# A minibinder for the helical face of a CsbD-like protein

A helix rich in alanine, glycine and charged residues gives a binder little to bury. That is the problem posed by the CsbD-like domain-containing protein from Nesterenkonia, whose N-terminal stretch scatters a few larger hydrophobic side chains among small and polar ones.

Target: MGLGDKFDAAKDQVSGQAKEAAGKATGDKRTEGEGKAQDLQGKVKETAENVKDTAGDLKDAAKGFTDNFKK

Starting minibinder, 82 residues: SEIKKVIMNIKRTIRRNANDVREAAENAPMSDDEIEDIRSSIKDMADTVDNLMAVASEEEKELLKDARKNLKKMVKILKKLQ

This is the structural model for those sequences.
Amino acid sequence: MGLGDKFDAAKDQVSGQAKEAAGKATGDKRTEGEGKAQDLQGKVKETAENVKDTAGDLKDAAKGFTDNFKK
Amino acid sequence: SEIKKVIMNIKRTIRRNANDVREAAENAPMSDDEIEDIRSSIKDMADTVDNLMAVASEEEKELLKDARKNLKKMVKILKKLQ
Repeated sequence: MGLGDKFDAAKDQVSGQAKEAAGKATGDKRTEGEGKAQDLQGKVKETAENVKDTAGDLKDAAKGFTDNFKK
Repeated sequence: SEIKKVIMNIKRTIRRNANDVREAAENAPMSDDEIEDIRSSIKDMADTVDNLMAVASEEEKELLKDARKNLKKMVKILKKLQ
């Protein structure tokens, strides 16, 4: 249970990282930024799946994410 | 270079997920629906890696080939589970 969701998060991470690399290679800062955001979304999704068992670390992760809301 | 660093992150992400598939295959049965979802995600990642290779340097292509091999390993493991 959850491995399919974990792979969906991995797909978003790989896609975002590829978009970031393509943006860097072409000098397209907008594409680079979009790739970083998609990669972050995938990492957040993966973290949420790992801590849905009500671990205390979820509260700390949410706090840190809120403090760094904008890039 | 910064591009090489990002490609190394792609390699690491895929390698971590390959380890997860192997561990799952050893420890718990997966439903056909879950296997199909994972296979679809692996296919999308393989397509993404292939597209990135078209713009990669020779050194970067070597790293991407390593990532692609891990994707193929995952597909083989999933086939044996079915």

The structures here are computed, and every effect on binding is a prediction rather than a measurement.

The binder lays helices 1 and 2 along the target helix. At one end, several binder side chains surround target Phe7. The middle crosses target Val14, and the far end covers target Ala18, Ala21 and Ala25. Each mutant is built on the working design, the best so far, and compared with it.

## Helix 1 and its neighbours

After N17L, the predicted affinity is much higher. Binder Asn17, on helix 1, lies against target Phe7; leucine keeps that contact and adds target Ala10. A hydrocarbon probably suits this nonpolar patch better than an amide that must shed water. Elsewhere, binder Thr48 gains a hydrogen bond to target Ser15. This mutant becomes the working design.

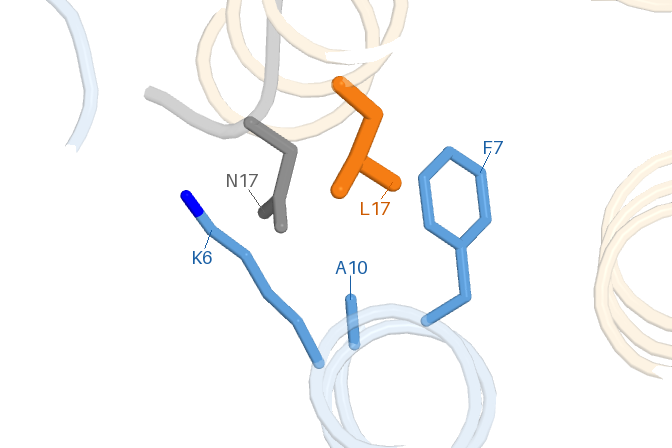
N17L beside target Lys6, Phe7 and Ala10, with the old side chain gray, the new one orange and target residues blue. Throughout, dashed lines are the polar contacts of just the one model drawn; the text goes by what most predictions agree on, which may be fewer bonds.

Once I10N is in the sequence, affinity is expected to be lower. Binder Ile10 rests on target Gln17 and Ala18, whereas asparagine turns to target Val14 and hydrogen-bonds to its backbone. That bond apparently does not repay the lost nonpolar packing.

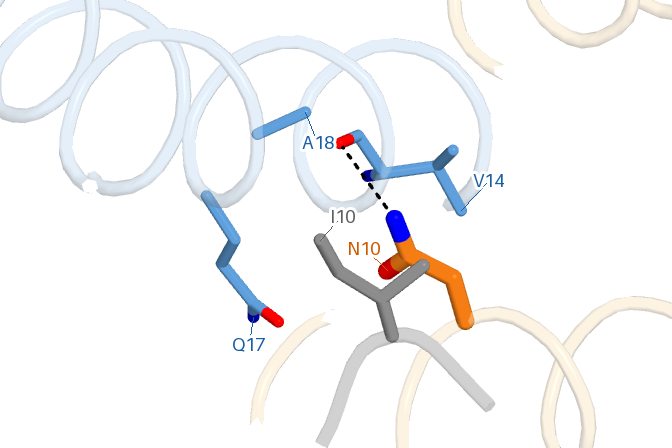
I10N with target Val14, Gln17 and Ala18.

In this binder, E2T with V6Y reduces modelled binding. At the start of helix 1, Thr2 still touches target Lys24 but cannot form the glutamate's salt bridge. Binder Tyr6 adds target Glu20 and Lys24 to valine's contacts with Gln17 and Ala21. Either the lost charge or the bulky ring could be responsible.

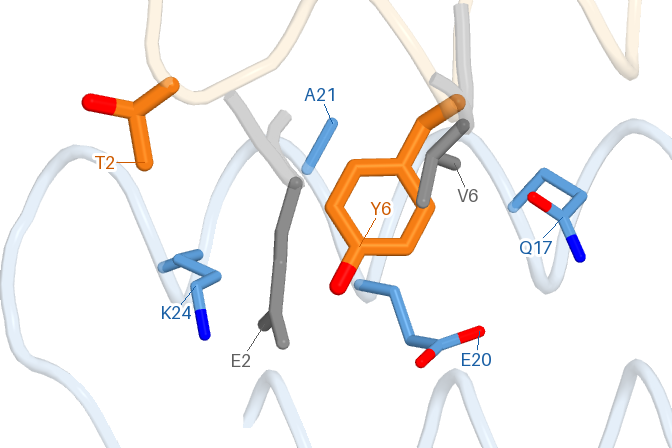
V6Y and E2T with target Gln17, Glu20, Ala21 and Lys24.

With I14F and I42F, predicted binding goes down sharply. Binder Ile14 touches target Val14, and Ile42, on helix 2, touches target Phe7. The mutant cannot be placed reliably on the target, so crowding by the two rings is only a guess.

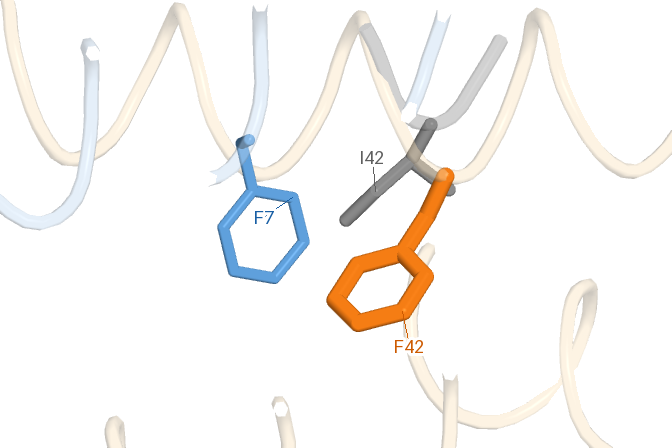
I42F near target Phe7, with the mutant laid onto the earlier design's pose.

Given V6I and D37S, computed affinity increases. Binder Ile6 keeps target Gln17 and Ala21 and extends to Glu20 and Lys24. On helix 2, Ser37 grazes target Gly4, where aspartate had no lasting contact. The wider packing may help, although tyrosine reached the same residues in a losing mutant, and neither mutation is tested alone. Both enter the working design.

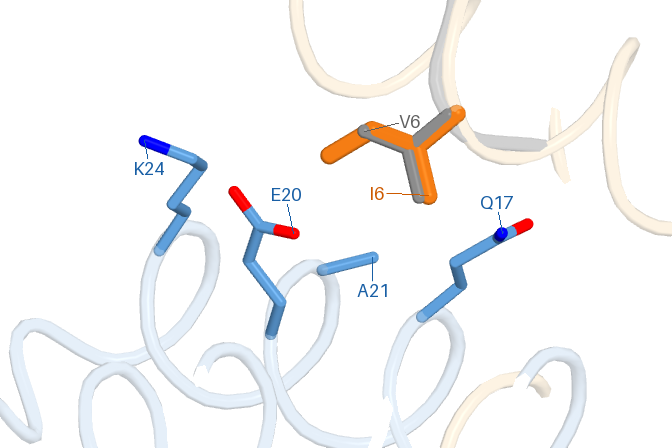
V6I with target Gln17, Glu20, Ala21 and Lys24.

Mutant D20N is predicted to bind about as well as the working design. Binder Asp20, on helix 1, forms a salt bridge with target Lys6, while asparagine only brushes target Leu3 and Lys6. The bridge seems to contribute little, perhaps because water competes for both charges. Asp20 stays.

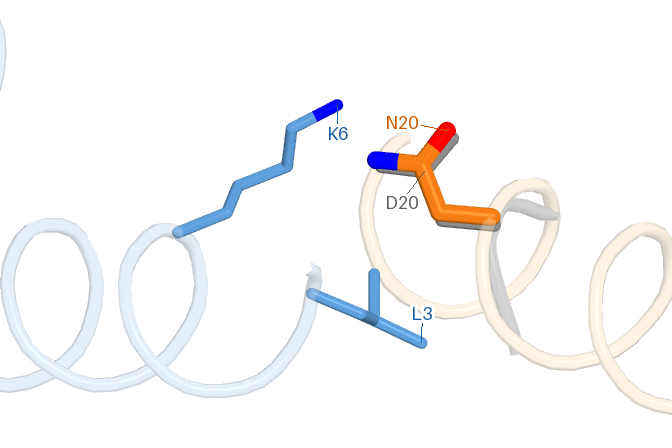
D20N with target Leu3 and Lys6.

After I10G, the modelled affinity is lower. Glycine makes a backbone hydrogen bond to target Gln17 but gives up isoleucine's packing on target Gln17 and Ala18. As with asparagine, a hydrogen bond seems a poor exchange for that cover, and glycine may also loosen the helix.

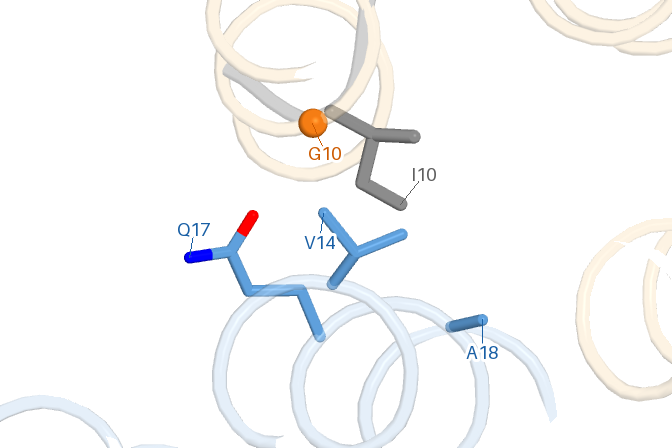
I10G with target Val14, Gln17 and Ala18.

## The middle of the interface

Once I14L and D44M are in the sequence, expected affinity is essentially unchanged. Binder Leu14 meets target Val14 more lightly than isoleucine does, and Met44, on helix 2, lies against target Lys11 just as aspartate does. The mutations may each be neutral or may cancel, and neither is kept.

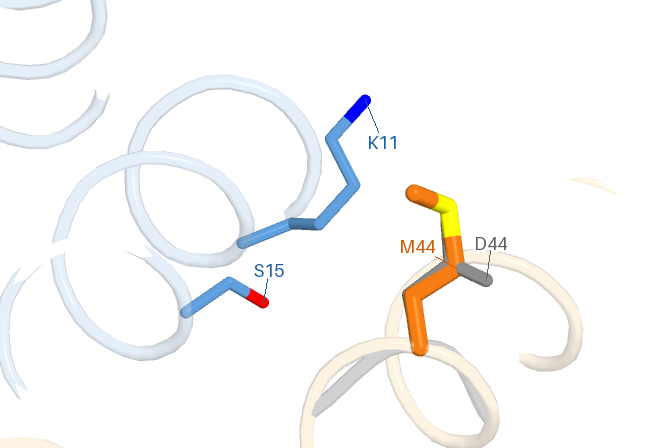
D44M with target Lys11 and Ser15.

In this binder, T48I greatly reduces predicted binding. Thr48, on helix 2, both touches target Ser15 and hydrogen-bonds to it. Isoleucine retains only the touch, and binder Ser41 and Leu52 each lose a contact as well. A small hydroxyl-bearing side chain probably suits the serine opposite and helps seat the helix.

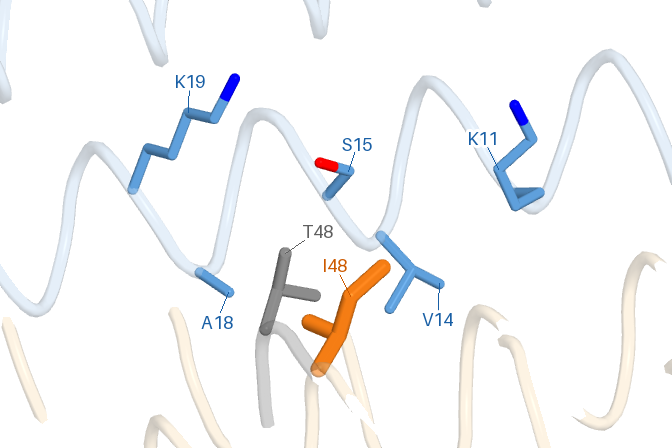
T48I with target Ser15 and the surrounding Lys11, Val14, Ala18 and Lys19.

With I10L and L17F, computed binding goes down steeply. Binder Leu10 keeps isoleucine's partners and adds target Val14, while binder Phe17 still meets target Phe7 and Ala10, so local contacts do not explain the drop. Farther off, binder Glu34 loses its hydrogen bonds to the backbone of target Leu3 and Gly4, suggesting a disturbed fit at that end.

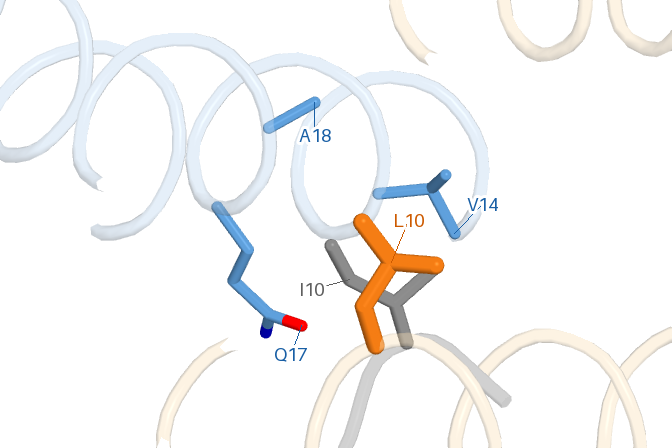
I10L with target Val14, Gln17 and Ala18.

## The two ends of the target helix

Given I38V, affinity is predicted to stay about where it is. On helix 2, the shorter valine keeps target Leu3 and Phe7 but lets go of Gly4. Binder Met30 now reaches target Leu3, possibly compensating. The working design retains Ile38.

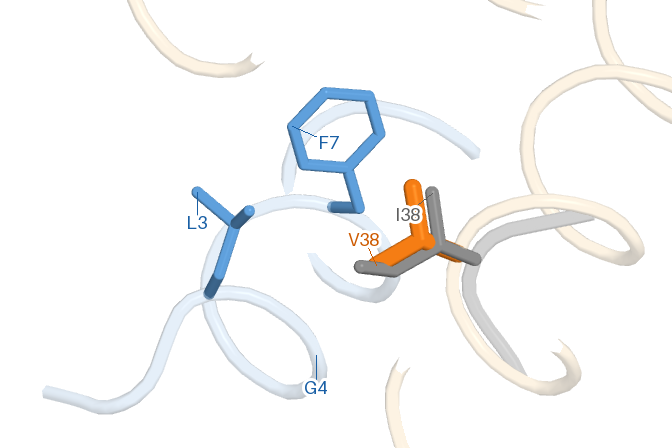
I38V with target Leu3, Gly4 and Phe7.

The mutant with E2W and S41K is modelled as a severely compromised binder. Its Trp2 replaces the salt bridge to target Lys24 with simple packing. Lys41, on helix 2, keeps target Phe7, leaves target Lys11 and pairs with target Asp8. The hydrogen bonds from binder Glu34 and Thr48 also disappear, and these losses together may outweigh the new ion pair.

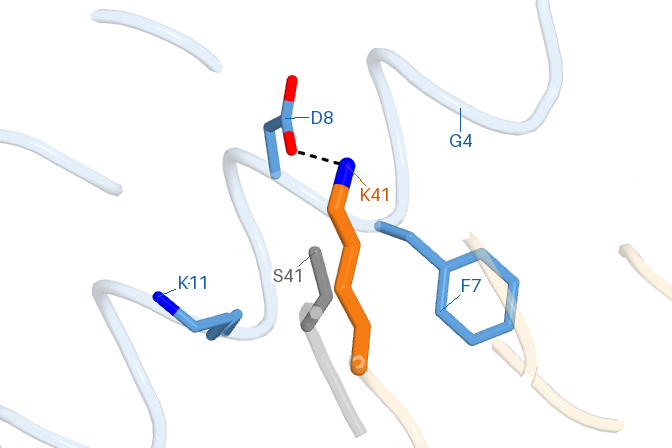
S41K with target Gly4, Phe7, Asp8 and Lys11.

After D20T and V55Y, the predicted affinity is much lower. Binder Thr20 loses the bridge to target Lys6. Tyr55, late in helix 2, adds target Ala25 to valine's contacts with Ala22 and Thr26, but binder Met45 leaves target Phe7 and binder Thr48 loses its hydrogen bond. Since D20N gave up the same bridge at little cost, suspicion falls on the tyrosine, though threonine is not cleared.

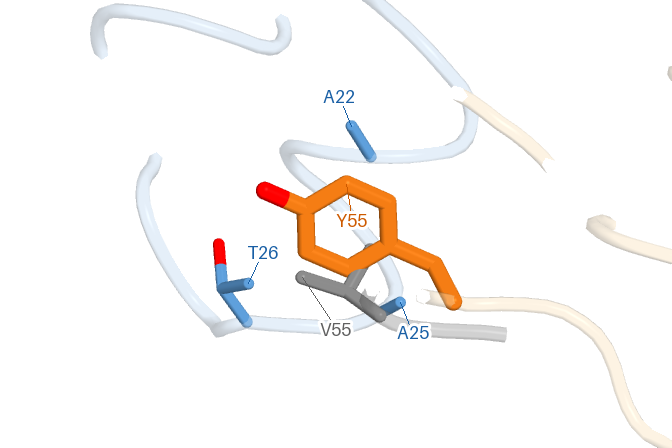
V55Y with target Ala22, Ala25 and Thr26.

Once L52S is in the sequence, affinity is expected to be far lower. Leu52, on helix 2, spans target Ala18, Ala21 and Ala22, while serine scarcely reaches Ala18. Binder Thr48 also comes off target Ser15. Alanines project so little that the binder probably has to supply the nonpolar volume here.

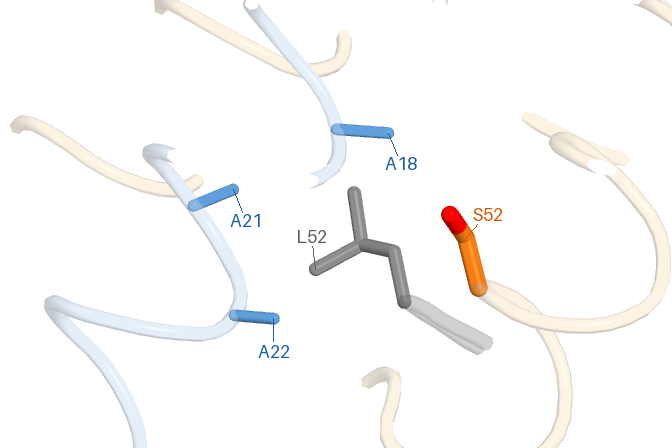
L52S with target Ala18, Ala21 and Ala22.

In this binder, A24M with V55F reduces computed binding. Met24, on helix 1, firms up a glancing contact with target Leu3, and binder Phe55 keeps target Ala22 while trading Thr26 for Ala25. Binder Thr48 again loses target Ser15. Both mutants with a ring at position 55 share that loss, hinting that bulk there shifts helix 2, but each carries a second mutation.

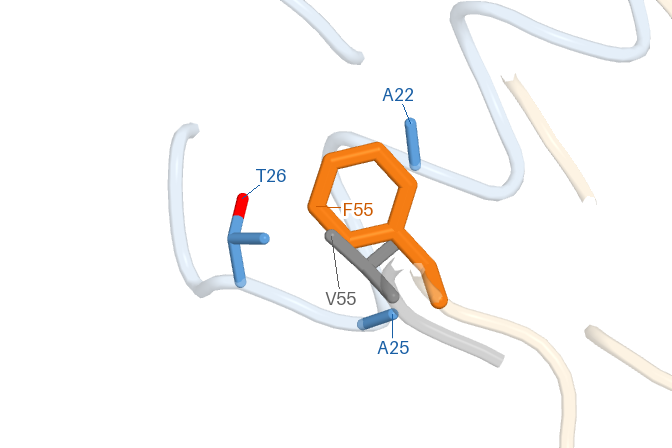
V55F with target Ala22, Ala25 and Thr26.

## Around target Phe7

With L17E, predicted binding goes down. Glutamate touches target Phe7 and Ala10 just as leucine does, so the difference presumably lies in the cost of holding a carboxylate against a nonpolar surface.

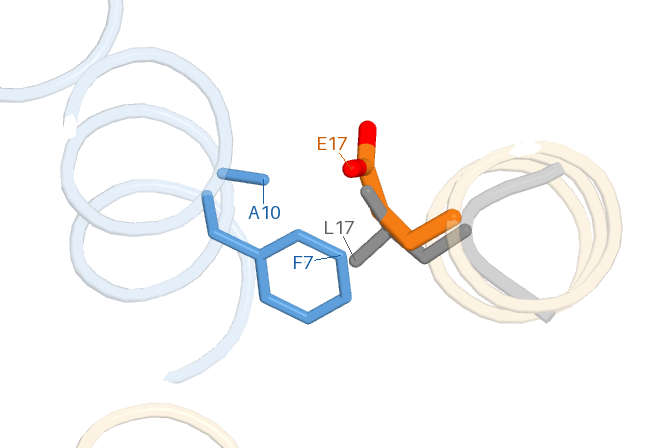
L17E with target Phe7 and Ala10.

Given E34L and M45Y, both on helix 2, modelled affinity decreases greatly. Leu34 cannot make glutamate's hydrogen bonds to the backbone of target Leu3 and Gly4. Binder Tyr45 keeps methionine's contacts with target Phe7, Lys11 and Val14, adding Ala10 and hydrogen bonds to the target backbone, but binder Ile14, Ile38 and Ser41 each lose a contact. Losing the glutamate and making room for the ring could both contribute.

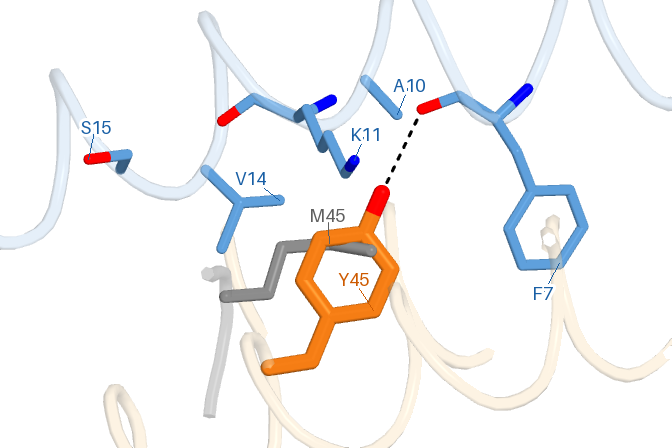
M45Y with target Phe7, Ala10, Lys11, Val14 and Ser15.

The mutant with S41W and M45L is predicted to be a much weaker binder. Its Trp41 leaves target Phe7, keeps Lys11 and hydrogen-bonds to target Ser15. Binder Leu45 loses target Phe7 and Lys11 and only skims Val14, Ser15 and Ala18. The target appears to slide along helix 2, although which mutation drives this is unresolved.

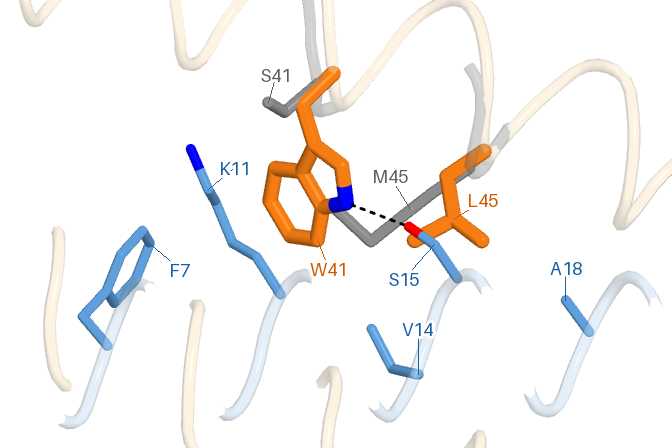
S41W and M45L with target Phe7, Lys11, Val14, Ser15 and Ala18, with the old binder laid onto the new pose.

## The whole interface

The best design carries N17L, V6I and D37S. It is predicted to bind far better than the starting design, with a confidently modelled interface.

Final minibinder: SEIKKIIMNIKRTIRRLANDVREAAENAPMSDDEIESIRSSIKDMADTVDNLMAVASEEEKELLKDARKNLKKMVKILKKLQ

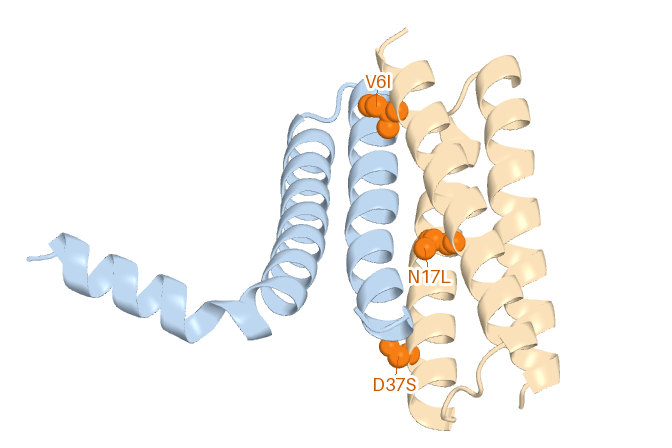
The final complex, with the target pale blue, the binder pale orange and side chains that differ from the start as orange spheres.

The predictions favor medium-sized aliphatic side chains along this helix. The clearest cases are binder Leu17 against target Phe7 and Ala10, binder Ile10 against target Gln17 and Ala18, and binder Leu52 across the alanine patch. Binder Val21, Ile42, Met45, Met74 and either isoleucine or valine at 38 also surround the target's phenylalanine. Binder Ile6 and Ser37 are favored as a pair.

Among polar contacts, the best supported is the hydrogen bond from binder Thr48 to target Ser15. Binder Glu34 at the target's N-terminal backbone and binder Glu2 opposite target Lys24 look worth keeping, though the evidence comes from double mutants, while the charge on binder Asp20 appears dispensable.

The predictions argue against polar side chains at binder positions 10, 17 and 52, and against glycine at 10. They also urge caution with aromatic rings: every mutant that introduces one, always alongside another mutation, has lower predicted affinity, even when the ring gains contacts.